Interviewer: The target is a CinA family protein from Alteromonadaceae, possibly just one domain of it: MTYLKENTKTALESIAQFCIEKELSVSCAESCTAGGIAYALTEIEGASSWFKESYVTYANSAKMHLVYVDEEILNKHGAVSEQTVVAMVKGCCARAAADIGISVSGIAGPGGGSEEKPVGTVWFAWSVAGEVVTAKQIFPGDRTAVRQAAIDFAITELAQQLIRR

The starting design is a 90-residue minibinder: MSLKEQFLKRQEAFDDPKLKVFFEMIYSPLRFQKLEDGKPLDHAEFDEAAAEVRRRWNEENRDLPSLPITDEEFEAVMERLADIFEEMKQ

Predicted starting complex, target first:
């Protein structure tokens, strides 16, 4: 886990233990993080027992095709929105038959921001047994920093949600 | 056949992506509860839980004309879930 924060490494171990003990699986739908969450999840030895597949949904058409996001949601709310990450996480869990899902969509920059959604804006959703929780963050830094912060946040927040169960 | 394999087989019967997602939103919490509690699923609790998921789904999507679940769609989903429930009793 060469570039993962220490807290992220601990979170990965907690997620793996939870999934192995309860025989649960994880999938994810990633836009701006472009597979970085899946890469981090698979750093844990034995991850193949609880992580089978995930989806890089970088374009809106990929969100529709791969994880079943309805076009009306994208047209009405845009790709970086609570509604879109909720649809993404539900879709990836359905497609992968996963008990747990993570979805991420955001604006890593340097372009693509607006006053309402500045560069660094990232929406998240987590689904655990069909219960969906969302969050929005605005991360500082350049494109690489925003993407790395999003990966760390997605993983550490999932681990905290599993601990509370 | 494992619970996961039964779920995949039943979910693959739907052509409509909306119904695949809706089925998951009903099945996942029921599957998770069975794994935690070890108790068999009761048809009445099953029907009530599914109706509540439909109600919330339709509320969340009321402004998106293609997304609410119709009576015919709900019946199709419930038929598939009932088949899985019956197989779990065997």
């Amino acid at each position: 886990m060469t570039y993962l924060k220490e807290n992220t490494k601990t979170a990965l171990e907690s997620i793996a233990q939870f999934c192995i003990e309860k025989e649960l699986s994880v999938s994810c739908a990633e836009s701006c993080t472009a597979g970085g969450i899946a890469y981090a999840l698979t750093e844990i030895e034995g991850a193949s027992s609880w992580f089978k597949e995930s989806y890089v949904t970088y374009a809106n058409s990929a969100k529709m095709h791969l994880v079943y996001v309805d076009e009306e949601i994208l047209n009405k709310h845009g790709a970086v929105s609570e509604q879109t990450v909720v649809a993404m996480v539900k879709g990836c869990c359905a497609r992968a038959a996963a008990d747990i899902g993570i979805s991420v969509s955001g604006i890593a920059g340097p372009g693509g921001g607006s006053e309402e959604k500045p560069v660094g804006t990232v929406w998240f959703a987590w689904s655990v047994a069909g219960e969906v929780v969302t969050a929005k963050q605005i991360f500082p830094g350049d494109r690489t920093a925003v993407r790395q912060a999003a990966i760390d946040f997605a993983i550490t927040e999932l681990a905290q949600q599993l601990i509370r169960r | 056949m494992s619970l996961k394999e039964q779920f995949l087989k039943r979910q693959e019967a739907f052509d409509d992506p909306k119904l695949k997602v809706f089925f998951e939103m009903i099945y996942s919490p029921l599957r998770f509860q069975k794994l935690e509690d070890g108790k068999p699923l009761d048809h009445a609790e099953f029907d009530e839980a599914a109706a509540e998921v439909r109600r919330r789904w339709n509320e969340e999507n009321r402004d998106l004309p293609s997304l609410p679940i119709t009576d015919e769609e709900f019946e199709a989903v419930m038929e598939r879930l009932a088949d899985i429930f019956e197989e779990m009793k065997q």

Where do they meet?

Designer: The binder's second helix lies across target Y68, K90, C93 and A94, reaching L24, D99 and A129. Its first helix touches target A94 and A97, its third pairs with K90, and the following loop rests on target D70, E72 and I73. All structures and binding effects here come from computation, not measurement.

Interviewer: The first round changes L to K at position 35. Is that a stronger binder?

Designer: No, it's predicted to bind about as well. In the second helix, L35 only grazes target K22 and L24. Lysine packs on L24, hydrogen-bonds to the target's E23 backbone and forms a salt bridge with D99, while binder S28 leaves target A129. The added contacts bring no net benefit, so leucine stays.

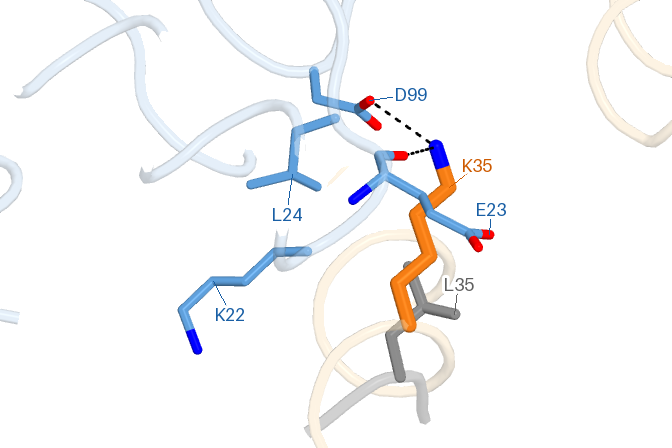
L to K at binder position 35 beside target K22, E23, L24 and D99, with the old side chain gray, the new one orange and target residues blue. In every panel, a dashed line is a polar contact in that particular model; some don't hold up in repeat predictions, and the text doesn't count them.

Interviewer: What happens to binding with P to A at position 29?

Designer: Predicted binding stays put. The second-helix proline rests on target A129, which alanine hardly reaches. Binder F32 picks up target D99 and I100, perhaps compensating. The starting design remains the best design so far.

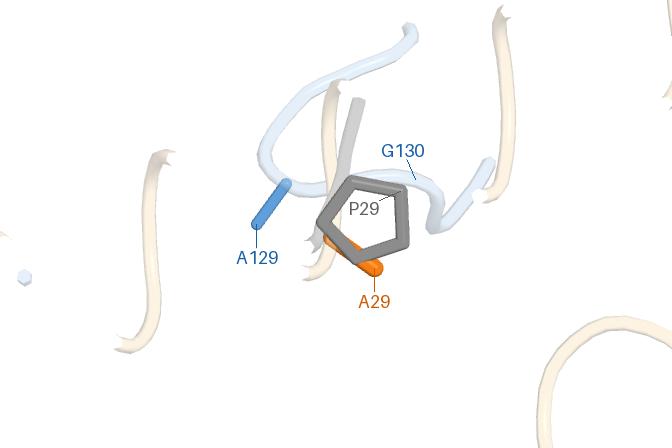
P to A at binder position 29, with target A129 and G130.

Interviewer: Gain, loss or no change from D to Q at position 63?

Designer: A predicted loss, so it's dropped. Both residues only brush target K76 from the binder's loop, and the contacts don't explain the result. Possibly aspartate's negative charge attracts that lysine even at a distance.

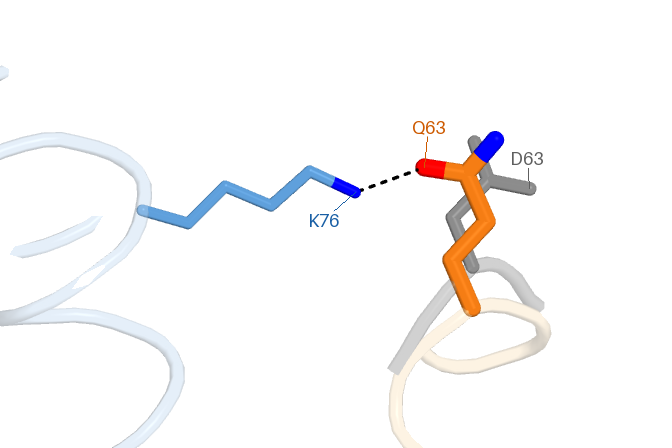
D to Q at binder position 63, with target K76.

Interviewer: Does E to P at position 60 make a stronger binder?

Designer: No, a far weaker one is predicted. E60, in the third helix, forms a salt bridge with target K90. The variant has no reliable placement on the target, so I can only infer the cause: proline removes the charge and may disrupt the helix. Glutamate stays.

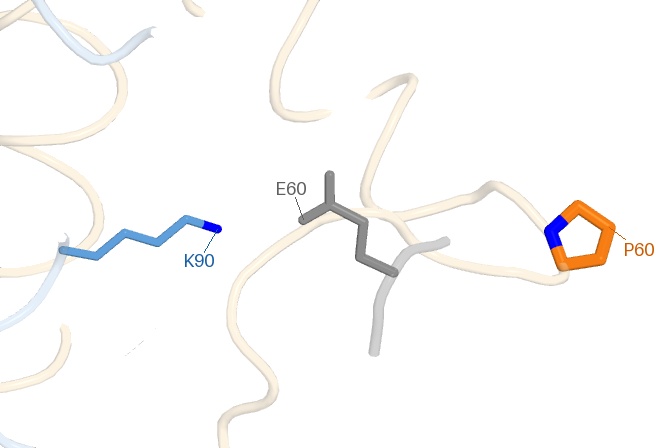
E to P at binder position 60, laid onto the earlier design's pose, with target K90.

Interviewer: Take R to F at position 31 with P to I at position 65. What happens?

Designer: Predicted binding falls sharply, and neither is kept. R31, in the second helix, pairs with target D99, while loop residue P65 skims target E72. Again the model can't place the variant with confidence. Phenylalanine cannot replace a salt bridge, and isoleucine might loosen the loop, but either could be responsible.

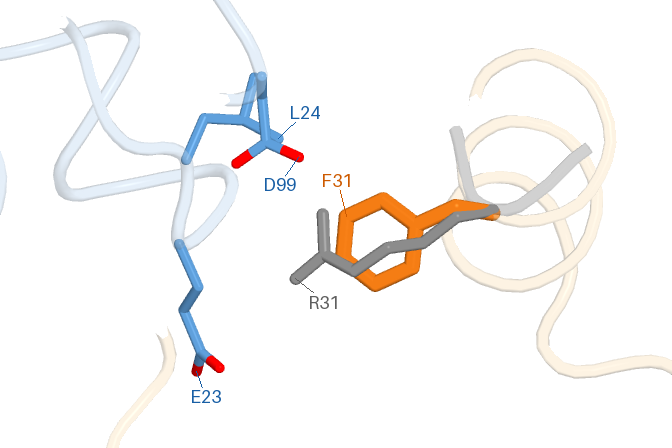
R to F at binder position 31, laid onto the earlier design's pose, with target E23, L24 and D99.

Interviewer: Gain, loss or no change from R to K at position 31?

Designer: A loss, by prediction. Lysine preserves the salt bridge to target D99, packs against L24 and D99, and hydrogen-bonds to the E23 backbone. Those contacts give no reason for the decline. The starting design still stands.

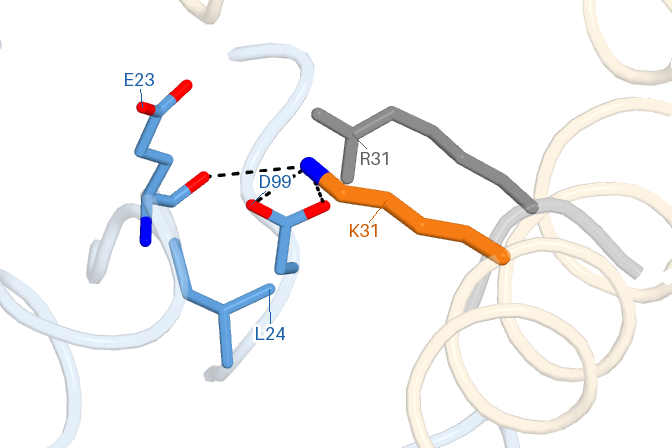
R to K at binder position 31, with target E23, L24 and D99.

Interviewer: Is the variant with E to H at position 24 stronger?

Designer: Yes, it's predicted to be. The second-helix glutamate lies against target C93 and A94. Histidine keeps that packing, extends it to A97 and hydrogen-bonds to the A98 backbone, while binder K4 also settles on target A97. A largely neutral ring probably suits this small, nonpolar patch better than a negative charge, and it can donate a hydrogen bond. This becomes the best design so far.

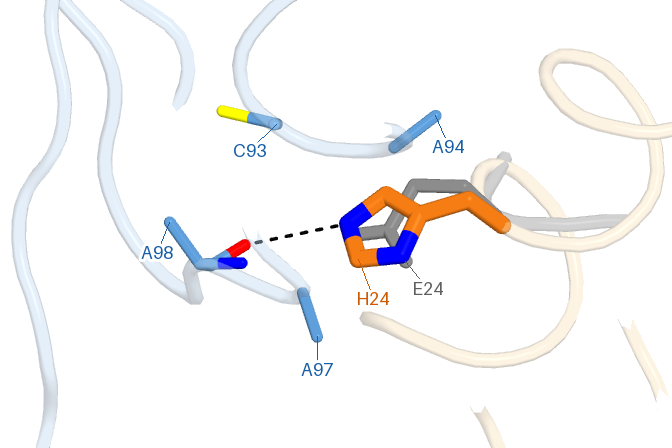
E to H at binder position 24, with target C93, A94, A97 and A98.

Interviewer: On that design, what does R to K at position 31 do together with D to T at position 42?

Designer: Predicted binding increases, and both carry forward. Lysine pairs with target D99 just as arginine does, and loop position 42 has no lasting target contact either way, so the interface offers no explanation. Lysine alone did worse earlier, but that design lacked H24, so we can't simply credit the threonine.

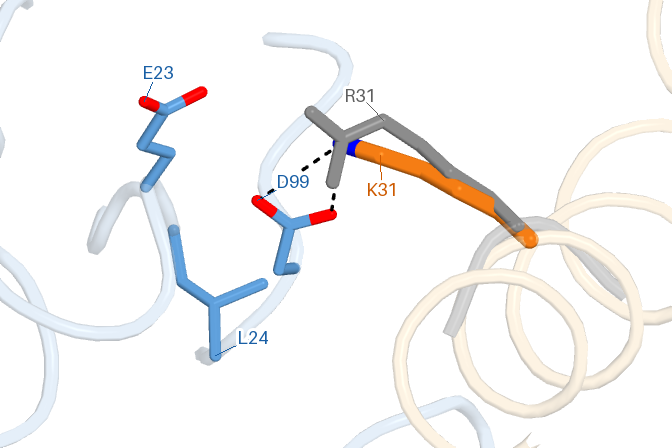
R to K at binder position 31, with target E23, L24 and D99.

Interviewer: Gain, loss or no change from Q to K at position 11?

Designer: A computed loss. From the first helix, Q11 hydrogen-bonds to the backbone of target A94, whereas lysine finds no stable partner. Binder K4 and S28 also lose their packing. The neutral amide seems better suited to that backbone, and it stays.

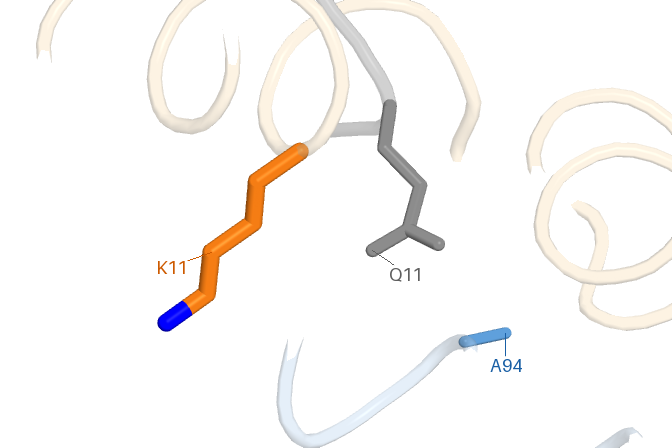
Q to K at binder position 11, with target A94.

Interviewer: Do S to L at position 28 and L to I at position 64 give a stronger binder?

Designer: Yes, stronger in the prediction. In the second helix, S28 touches target A129 and hydrogen-bonds to the G130 backbone. Leucine gives up that bond but packs across D99, A129 and G130. In the loop, isoleucine keeps target E72 and I73 but releases K76.

Meanwhile, binder K4 takes over the salt bridge to target D99 from binder K31, and hydrogen-bonds to target S25 and the A97 backbone. Broader packing and this rearrangement could both help, though neither mutation is isolated. The pair joins the best design so far.

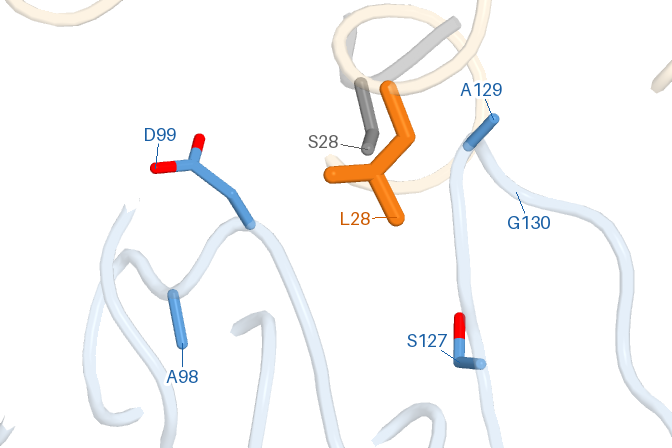
S to L at binder position 28, with target A98, D99, S127, A129 and G130.

Interviewer: What happens with Y to L at position 27 and E to M at position 60?

Designer: Predicted binding drops steeply, so both are discarded. Y27, in the second helix, hydrogen-bonds to target D99, which leucine cannot do. Methionine trades the salt bridge with target K90 for packing on Q83 and V86. Binder K4 loses its polar contacts too. Both variants lacking E60 fare badly, which suggests its charge matters, but the blame here can't be divided.

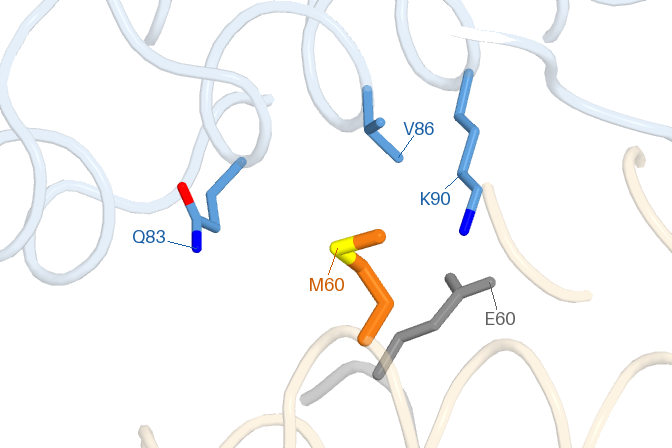
E to M at binder position 60, with target Q83, V86 and K90.

Interviewer: Gain, loss or no change from L to V at position 8?

Designer: No real change is expected. L8, in the first helix, packs on target A97, and the shorter valine scarcely reaches it. That contact appears to contribute little. Leucine remains.

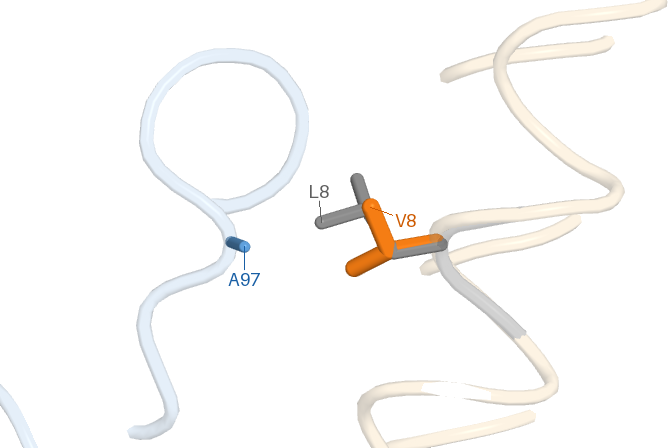
L to V at binder position 8, with target A97.

Interviewer: Is the binder stronger with F to I at position 32 and E to F at position 36?

Designer: No, it's modelled as much weaker. Both sit in the second helix. F32 spans target L24, V128 and A129, while isoleucine reaches only A129. Phenylalanine at 36 leans on target K22 in place of glutamate's salt bridge with R165, and binder K4's polar contacts disappear. Reduced hydrophobic cover and the missing charge pair may both cost something. Neither mutation is kept.

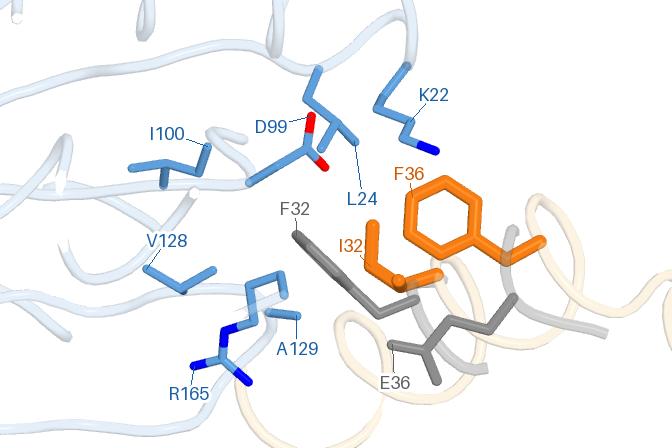
F to I at binder position 32 and E to F at position 36, with target K22, L24, D99, I100, V128, A129 and R165.

Interviewer: Suppose we introduce M to Q at position 25 and P to R at position 29. What happens?

Designer: Predicted binding holds about level. In the second helix, glutamine keeps methionine's packing on target K90 but loses G130. Arginine, like proline, stays at the margin of the interface. Binder R56 gains a salt bridge with target E131, perhaps offsetting lost packing around binder L28, K31 and F32. The best design so far is unchanged.

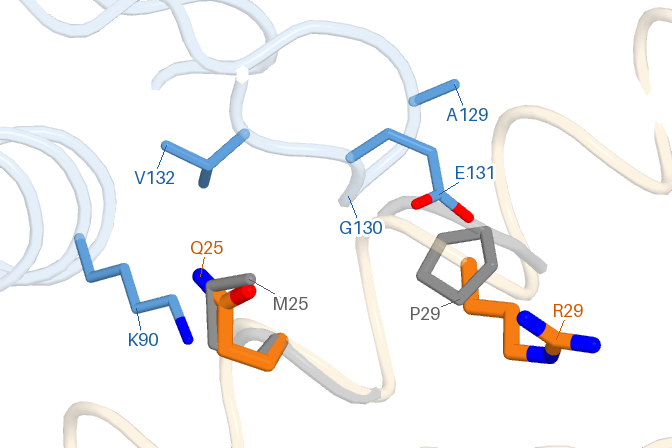
M to Q at binder position 25 and P to R at position 29, with target K90, A129, G130, E131 and V132.

Interviewer: Gain, loss or no change from M to A at position 25 with F to K at position 32?

Designer: A large predicted loss, and both are dropped. Alanine no longer reaches target K90 or G130. Lysine abandons phenylalanine's hydrophobic patch to pair with target E131, and binder E36 loses target R165. A new salt bridge seems poor compensation for so much packing, though the mutations can't be judged separately.

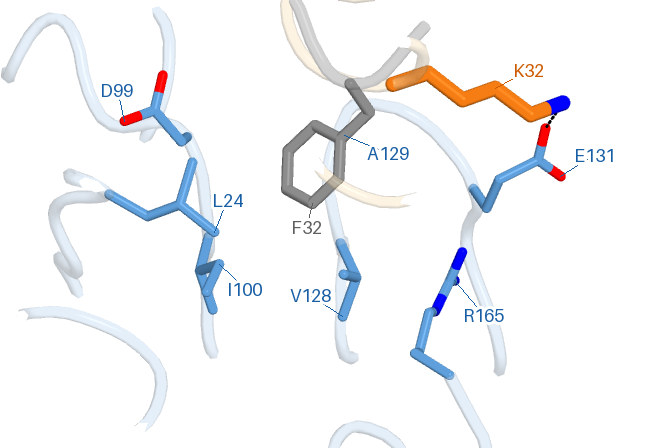
F to K at binder position 32, with target L24, D99, I100, V128, A129, E131 and R165.

Interviewer: Does L to F at position 35 strengthen binding?

Designer: No, it's predicted to weaken it. Leucine now packs on target L24. Phenylalanine adds K22, but neighboring binder E36 loses its salt bridge with target R165. Since the flexible lysine was tolerated earlier, the rigid ring may be crowding this end of the helix. Leucine stays.

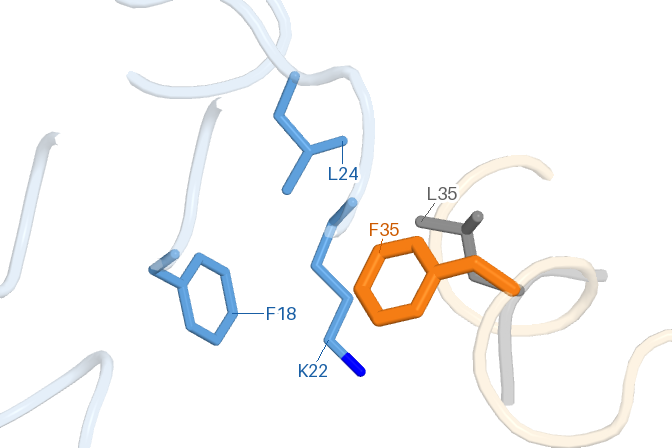
L to F at binder position 35, with target F18, K22 and L24.

Interviewer: What happens with L to F at position 8?

Designer: Computed binding is about the same, so it isn't adopted. Phenylalanine rests on target A97 just as leucine does. Taken with the valine result, this suggests the position accepts nonpolar side chains of different sizes.

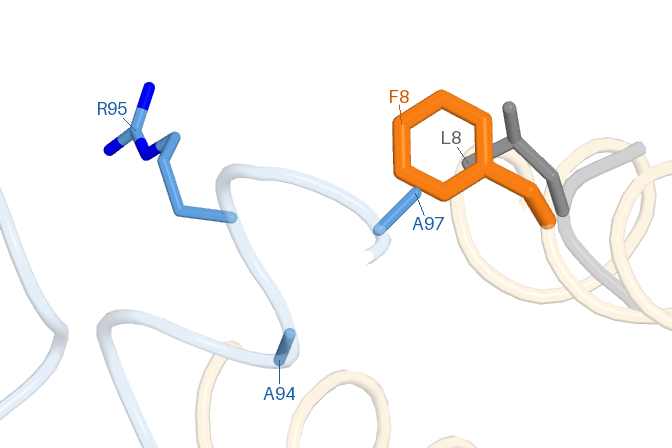
L to F at binder position 8, with target A94, R95 and A97.

Interviewer: Gain, loss or no change from Y to K at position 27 with P to W at position 29?

Designer: A heavy loss is predicted, and neither carries forward. Despite its positive charge, lysine fails to replace tyrosine's hydrogen bond to target D99. Tryptophan only grazes target A129. Binder K4 loses its polar contacts while binder K31 returns to D99, just as with leucine at 27. Tyrosine may help organize this cluster, but it never changes alone.

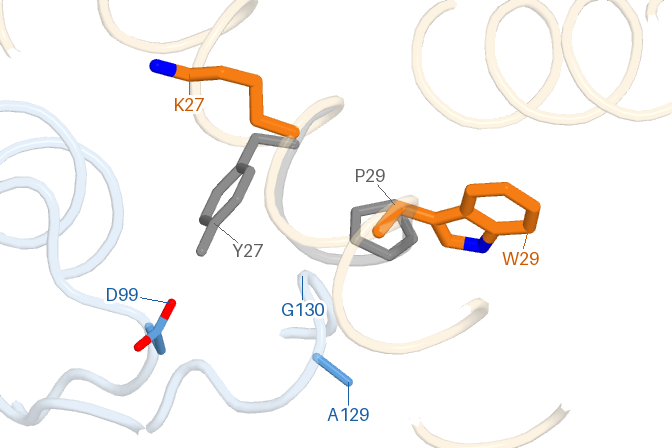
P to W at binder position 29 and Y to K at position 27, with target D99, A129 and G130.

Interviewer: Which design comes out best overall?

Designer: The one from round ten, predicted to bind far better than the start, with a confidently modelled interface. It carries E to H at position 24, S to L at 28, R to K at 31, D to T at 42 and L to I at 64.

Its sequence is: MSLKEQFLKRQEAFDDPKLKVFFHMIYLPLKFQKLEDGKPLTHAEFDEAAAEVRRRWNEENRDIPSLPITDEEFEAVMERLADIFEEMKQ

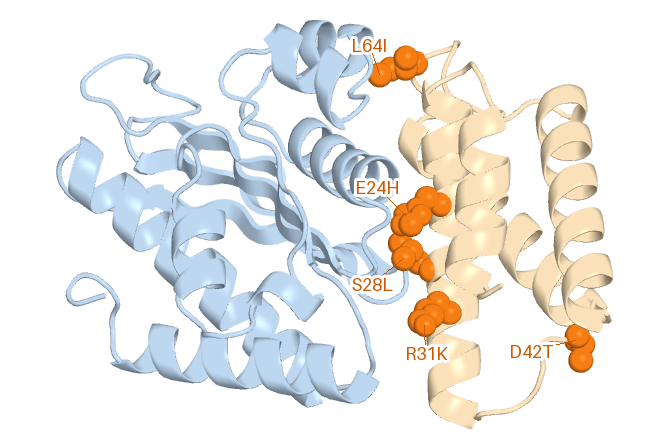
The whole final complex, with the target pale blue, the binder pale orange and side chains that differ from the start as orange spheres.

Interviewer: What does this target want from a binder?

Designer: The predictions favor a helix with histidine at 24, against target C93, A94 and A97 and bonded to the nearby backbone. They favor substantial hydrophobic side chains, L28 and F32, over target L24, V128, A129 and G130, though those positions only changed in pairs. Binder P17, K20 and V21 cover target Y68, and I64 and L67 cover target I73, but only 64 was varied.

Around that packing, they favor specific polar partners: binder K4 and Y27 for target D99, Q11 for the A94 backbone, and acidic E36, E60 and D63 for target R165, K90 and K76. Position 8 looks tolerant, and 29 accepts alanine. The predictions argue against proline at 60, lysine at 11, phenylalanine at 35, and combinations that remove Y27 or F32. Extra contacts alone are no guarantee of better predicted binding, especially when an existing salt bridge gives way.